Engineer: The target is a putative pre-16S rRNA nuclease from the Parcubacteria group.

Target sequence: MVILGLDYGDRYVGVALTDPDGEFTYRFGTIDQKRDDVLEEVQILIEEESVKKIVVGMPQGLRANETEQTQKTRAFVERLREEFGDTIELAEQTEIFSSAEARRIIEEEGGRKEEEHAEAARLVLESYIKKEIIKK

Starting nanobody, numbered sequentially: EVQLVESGGGVVQPGGSLRLSCVASRISIRDSVFAWYRQTPGNQRDWLATIDIVSSAGYADSVKGRFTVSRDNAKNTVYLQMNSLRPEDTALYYCRDPYNRYWGQGTLVTVSS

Analyst: Every structure and binding change here is a computational prediction, not an observation.

Engineer: The first design changes binder Asp52 to Gly and Ala57 to Gly in CDR2, and Tyr99 to Trp in CDR3. Asp52 rests against target Tyr26 and Arg27, making a salt bridge and backbone hydrogen bond with the latter. Ala57 grazes target Phe24, and Tyr99 lies on target Phe28. Weaker or stronger?

Analyst: Much weaker, by prediction, with no reliable pose. Losing the salt bridge may matter, but the three edits can't be separated.

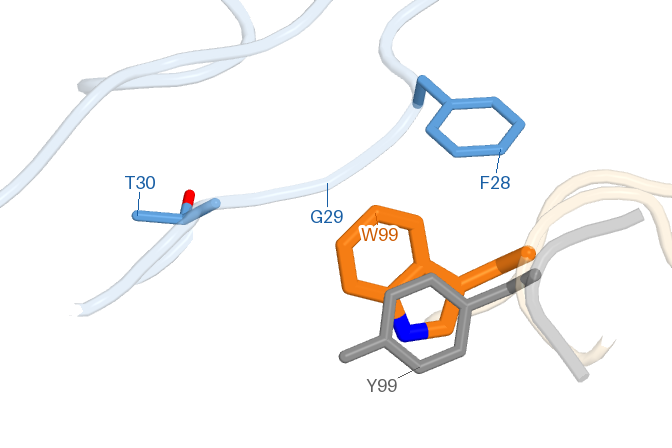
Tyr99 to Trp near target Phe28, Gly29 and Thr30, with the old side chain gray, the new orange and the target blue. Throughout, dashed lines are the polar contacts of just the one model drawn; the discussion ignores those that don't recur across predictions.

Engineer: True or false: Asp52 to Asn alone, at that salt bridge, would cost binding.

Analyst: True; the predicted loss is large, and the pose becomes uncertain. Asparagine has a similar shape but no charge, so this arrangement probably depends on the acid.

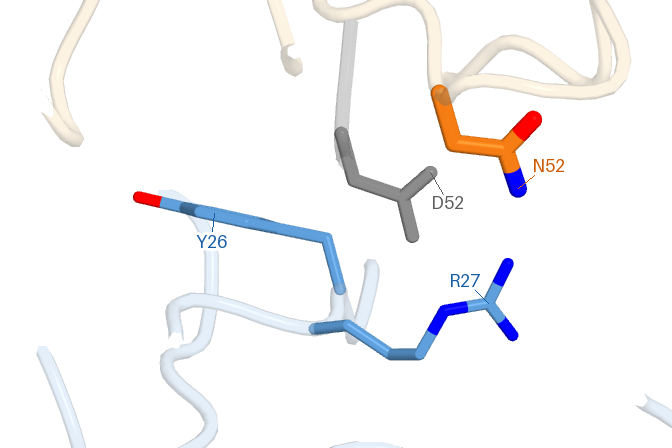
Asp52 to Asn beside target Tyr26 and Arg27.

Engineer: Now Asp52 to Met, Tyr99 to Leu and Arg96 to Lys. In CDR3, Arg96 pairs with target Glu48 and Glu49 and hydrogen-bonds to the Glu48 backbone. Pick the word: stronger or weaker?

Analyst: Weaker, and greatly so, in a prediction with no dependable pose. Removing the acid again could be enough to explain it.

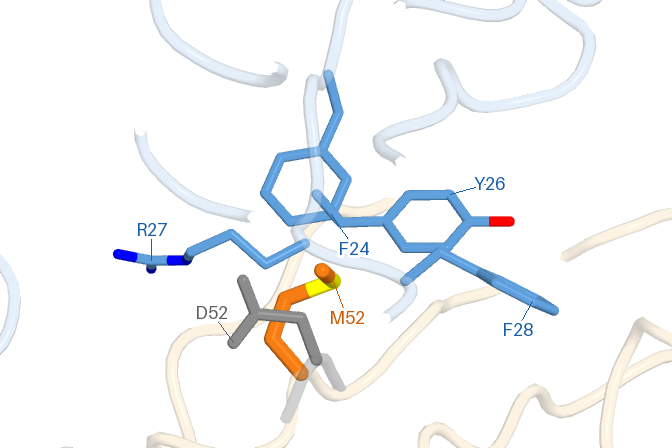
Asp52 to Met, overlaid on the parent pose, near target Tyr26 and Arg27.

Engineer: Binder Gly58 in CDR2 only brushes target Phe24. Does Gly58 to Asn make a weaker or stronger partner?

Analyst: A far weaker one is predicted, with no clear placement. Perhaps there is little room, or the backbone needs glycine's flexibility.

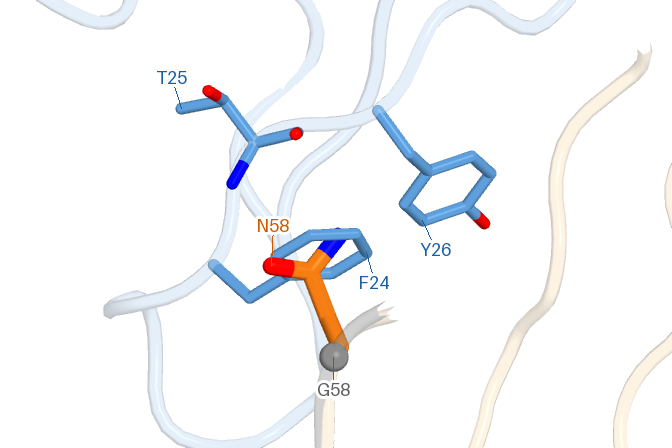
Gly58 to Asn, overlaid on the parent pose, near target Phe24, Thr25 and Tyr26.

Engineer: Take Thr50 to Phe, Asp52 to Ser and Tyr99 to Ser. Thr50, in CDR2, sits against target Phe24 and Tyr26. True or false: binding suffers.

Analyst: True; computed binding falls sharply, without a credible pose. Crowding at 50, the missing charge and the missing ring could all contribute.

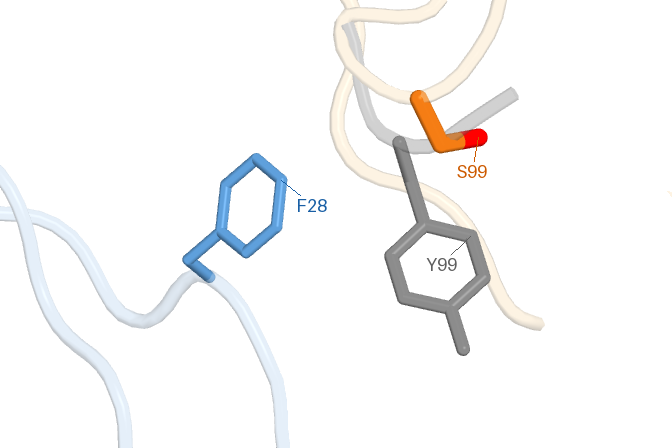
Tyr99 to Ser, overlaid on the parent pose, near target Phe28.

Engineer: What about Ser28 to Leu, Pro98 to Ile and Tyr99 to Arg? Binder Ser28 in CDR1 has no steady contact, while both CDR3 residues lean on target Phe28. Stronger or weaker?

Analyst: Stronger, as modelled, so this becomes the parent sequence. Ile98 touches target Tyr26 and Phe28. Arg99 lies along Phe28, hydrogen-bonds to the backbone of Arg27 and Phe28, and salt-bridges to Glu115. Binder Arg101 gains a salt bridge to target Glu48, though Asp31 and Val33 lose some packing. Leu28 still has no steady partner. The CDR3 pair plausibly suits an aromatic strand with an acid nearby, but no edit is isolated.

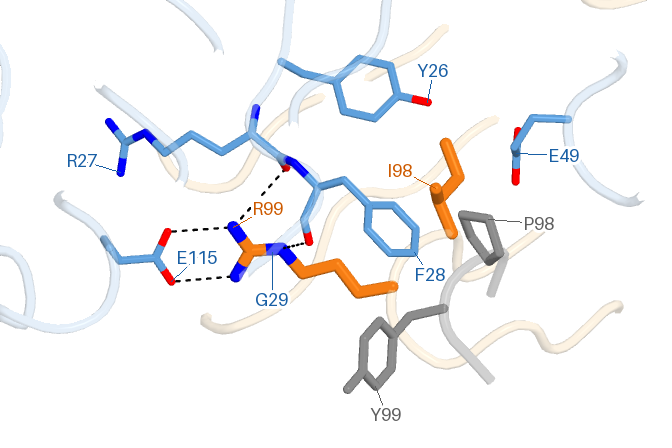
Pro98 to Ile and Tyr99 to Arg among target Tyr26, Arg27, Phe28 and Glu115.

Engineer: On that parent, Gly58 still skims target Phe24. Is Gly58 to Tyr weaker or stronger?

Analyst: Much weaker, the prediction says. Tyr58 meets target Phe24 and Tyr26 and hydrogen-bonds to the Thr25 backbone, but the pose shifts. Binder Thr50 leaves Phe24, Ile98 leaves Tyr26, and Arg99 loses its bond to Arg27. Accommodating the ring seems to cost more than it brings.

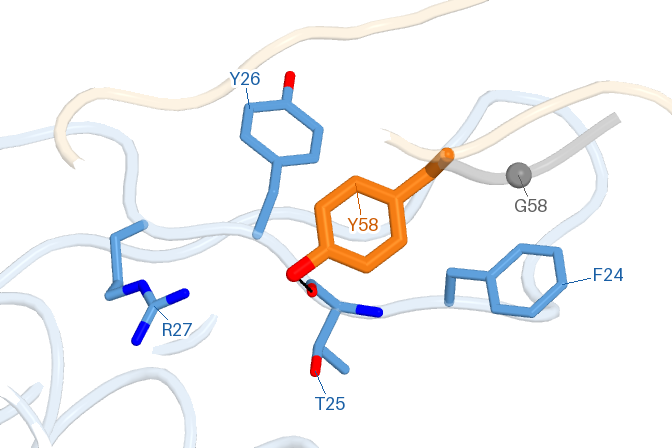
Gly58 to Tyr beside target Phe24, Thr25 and Tyr26.

Engineer: In CDR2, consider Ile53 to His, Gly58 to Met and Tyr59 to Lys. Ile53 contacts target Glu115, and Tyr59 just reaches target Asp21. True or false: these cost binding.

Analyst: True; expected binding drops steeply, and no pose is trustworthy. Replacing Gly58 is a suspect, though the blame can't be divided.

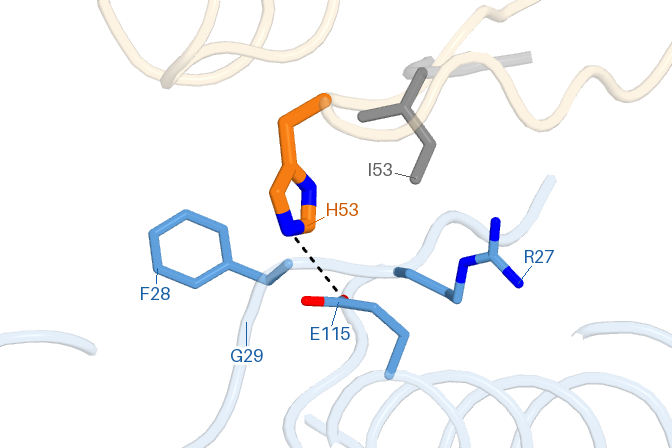
Ile53 to His near target Arg27 and Glu115.

Engineer: Next are Gly58 to Ser, Ile98 to Leu and Arg101 to Ser. Ile98 covers target Tyr26 and Phe28, and CDR3's Arg101 packs and pairs with target Glu48. Which word fits, stronger or weaker?

Analyst: Weaker by a wide predicted margin, with the pose unresolved. The glycine and a salt bridge go together, so Leu98 can't be judged.

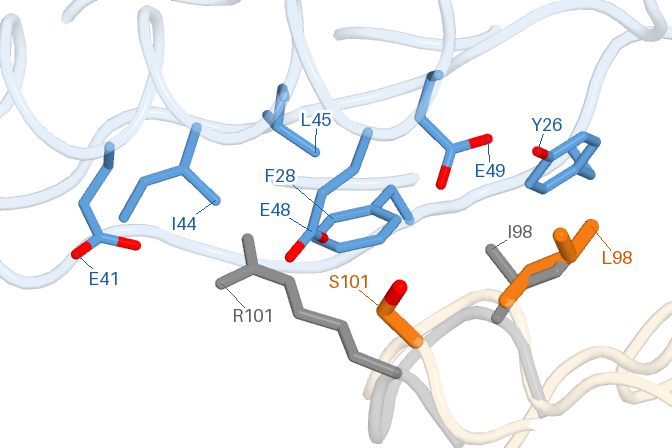
Arg101 to Ser and Ile98 to Leu, overlaid on the parent pose, near target Glu48, Tyr26 and Phe28.

Engineer: And Arg101 to Gly alone, opposite target Glu48: a weaker or stronger partner?

Analyst: Far weaker, as computed. Gly101 hardly reaches Glu48, and binder Arg99 loses its hydrogen bond to target Arg27. The long, positive side chain probably anchors CDR3 to this acidic helix.

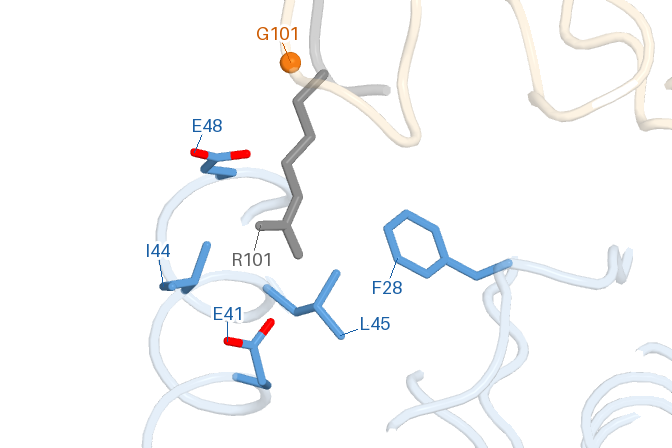
Arg101 to Gly facing target Ile44, Leu45 and Glu48.

Engineer: In the current parent, Asp52 rests on target Phe24 rather than pairing with Arg27. True or false: Asp52 to Pro would cost binding.

Analyst: True, and heavily, in the model. Pro52 touches target Phe24 and Tyr26, but binder Ile53 leaves Glu115, and Arg99 loses its bond to Arg27 while lying near that like charge. The acid may still help balance local charge, and proline may distort the loop.

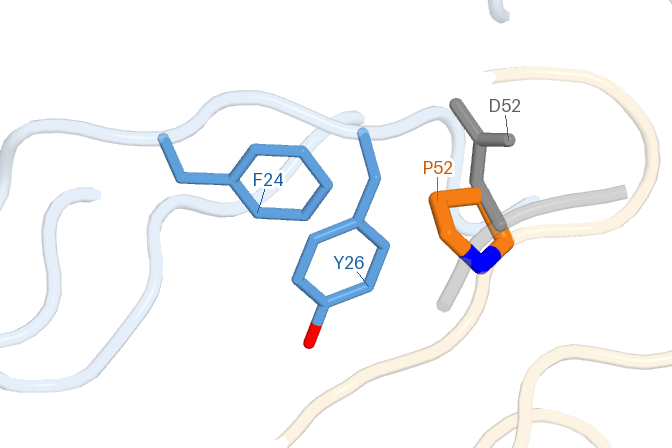
Asp52 to Pro beside target Phe24 and Tyr26.

Engineer: Binder Arg99 holds the target's strand at Arg27 and Phe28 and pairs with Glu115. Choose for Arg99 to Glu: stronger or weaker?

Analyst: Weaker; the predicted drop is large and leaves no convincing pose. Glutamate would likely repel Glu115, and it can't donate arginine's side-chain hydrogen bonds.

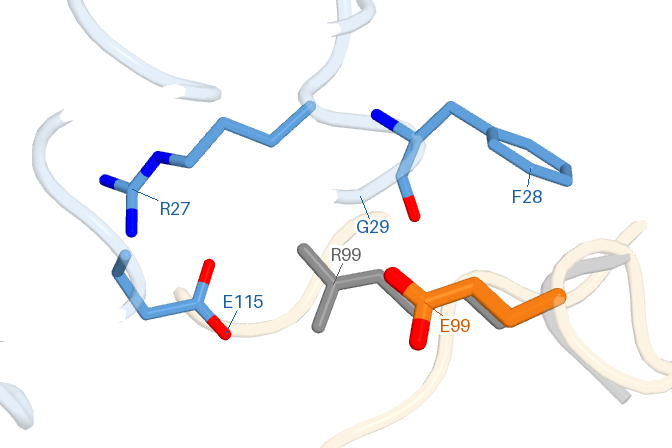
Arg99 to Glu, overlaid on the parent pose, near target Arg27, Phe28 and Glu115.

Engineer: Val33 in CDR1 sits against target Tyr26. Does Val33 to Thr bind more weakly or more strongly?

Analyst: Much more weakly, by prediction. Thr33 keeps that contact and hydrogen-bonds to the target's Arg27 backbone, but binder Arg99 loses both its backbone bonds. The hydroxyl may compete for the same strand edge.

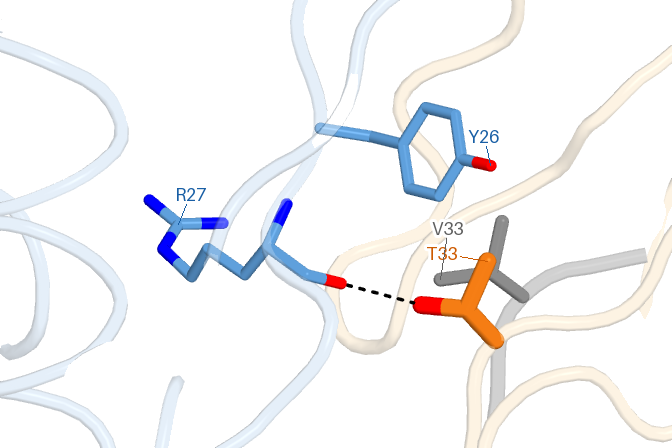
Val33 to Thr beside target Tyr26 and Arg27.

Engineer: True or false: Gly58 to Met by itself, next to target Phe24, loses binding.

Analyst: True; modelled binding is far poorer, with no settled pose. Amide, aromatic and flexible hydrophobic side chains all fare badly here, suggesting a need for glycine's size or backbone freedom.

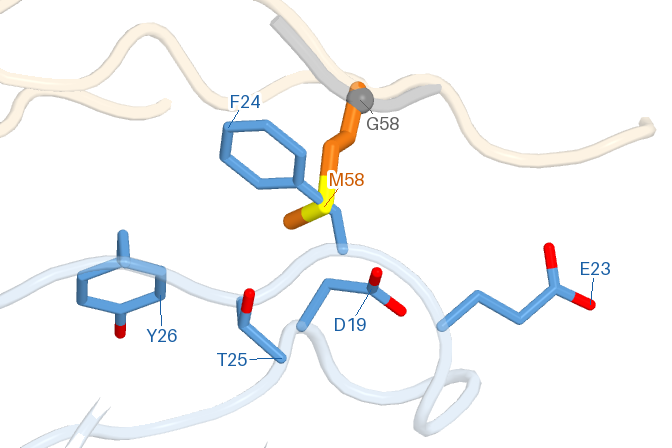
Gly58 to Met, overlaid on the parent pose, near target Phe24, Thr25 and Tyr26.

Engineer: Combine Gly58 to Arg, Arg96 to Lys and Arg101 to Phe. The parent's Arg96 and Arg101 pair with target Glu49 and Glu48, respectively. Your pick, stronger or weaker?

Analyst: Considerably weaker in the prediction, with no firm placement. Losing either Gly58 or Arg101 could account for it, so Lys96's effect stays unknown.

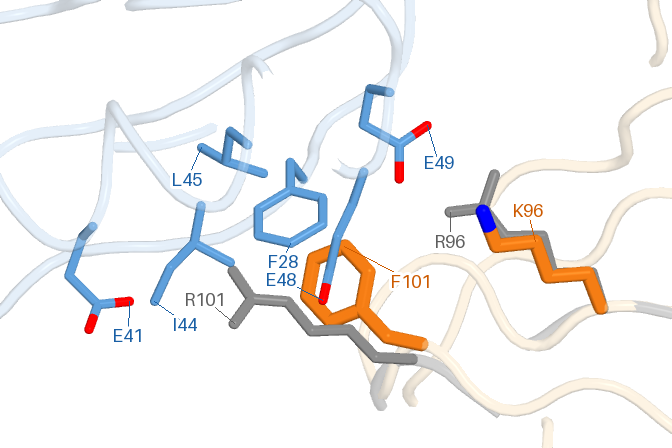
Arg101 to Phe and Arg96 to Lys, overlaid on the parent pose, near target Glu48 and Glu49.

Engineer: Binder Ile98 nestles against target Tyr26 and Phe28. Is Ile98 to Trp a weaker or stronger partner?

Analyst: A much weaker one is expected, and its pose is doubtful. Tryptophan is probably too bulky for a site that holds proline or isoleucine.

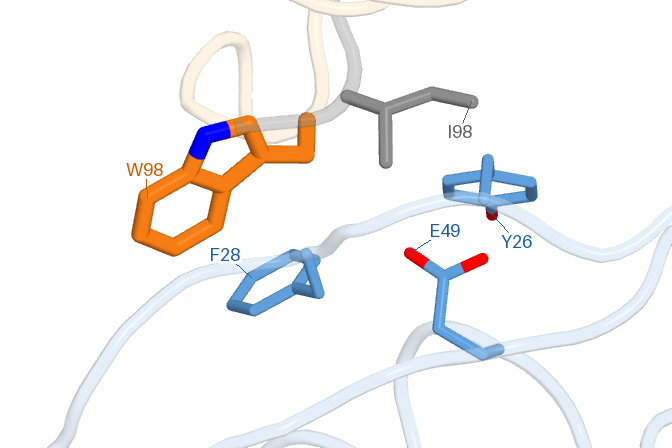
Ile98 to Trp, overlaid on the parent pose, near target Tyr26 and Phe28.

Engineer: Ser56 in CDR2 touches target Phe24. True or false: Ser56 to Arg would cost binding.

Analyst: False; it gains predicted binding and becomes the parent sequence. Arg56 stays against Phe24 but sits near target Arg27 and Arg122, which should repel it. A longer side chain may cover the ring better, though the contacts don't really explain the gain.

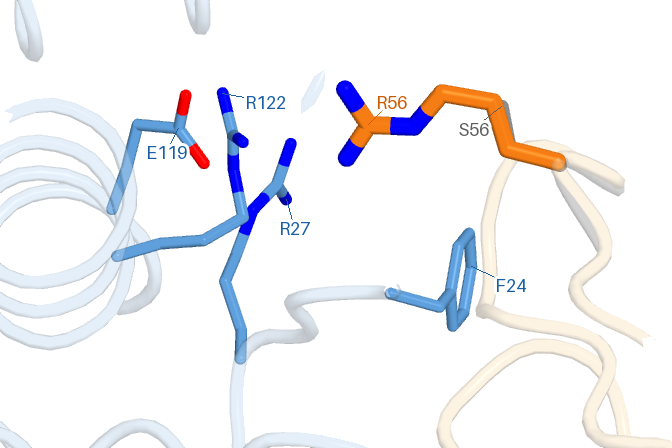
Ser56 to Arg near target Phe24, Arg27, Glu119 and Arg122.

Engineer: Which design is best overall?

Analyst: That last one, carrying Ser28 to Leu, Ser56 to Arg, Pro98 to Ile and Tyr99 to Arg. It has a confident modelled interface and far better predicted binding than the start.

Final sequence: EVQLVESGGGVVQPGGSLRLSCVASRILIRDSVFAWYRQTPGNQRDWLATIDIVSRAGYADSVKGRFTVSRDNAKNTVYLQMNSLRPEDTALYYCRDIRNRYWGQGTLVTVSS

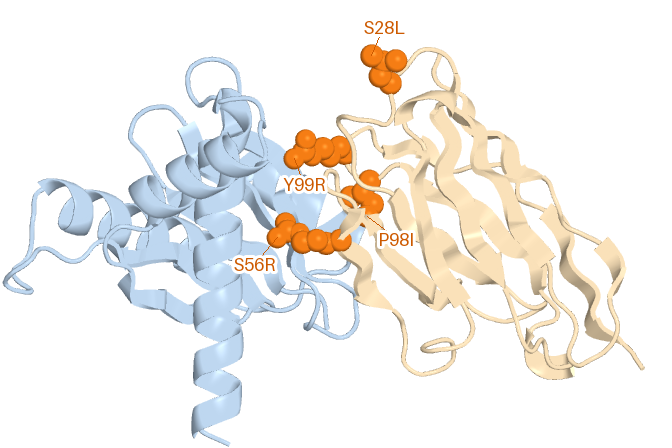
The whole final complex, with the target pale blue, the binder pale orange and the changed side chains as orange spheres.

Engineer: So what does this target want from a binder?

Analyst: The predictions favor modest side chains against its Tyr26 and Phe28, with binder Val33 and Ile98 there, and Thr50, Asp52 and Arg56 around its Phe24. They also favor arginines facing its acids: binder Arg96 with Glu49, Arg101 with Glu48, and Arg99 with Glu115 and the strand backbone. Binder Trp47 on target Asp19 and Pro20, and Asp31 paired with target Arg112, persist but are never varied.

The predictions argue against replacing the binder's Gly58 or Asp52, a bulky ring at 98, an acid at 99, a hydroxyl at 33, or removing the side chain at 101. A new contact seems a poor bargain when it disturbs Arg99's hold on the target's strand.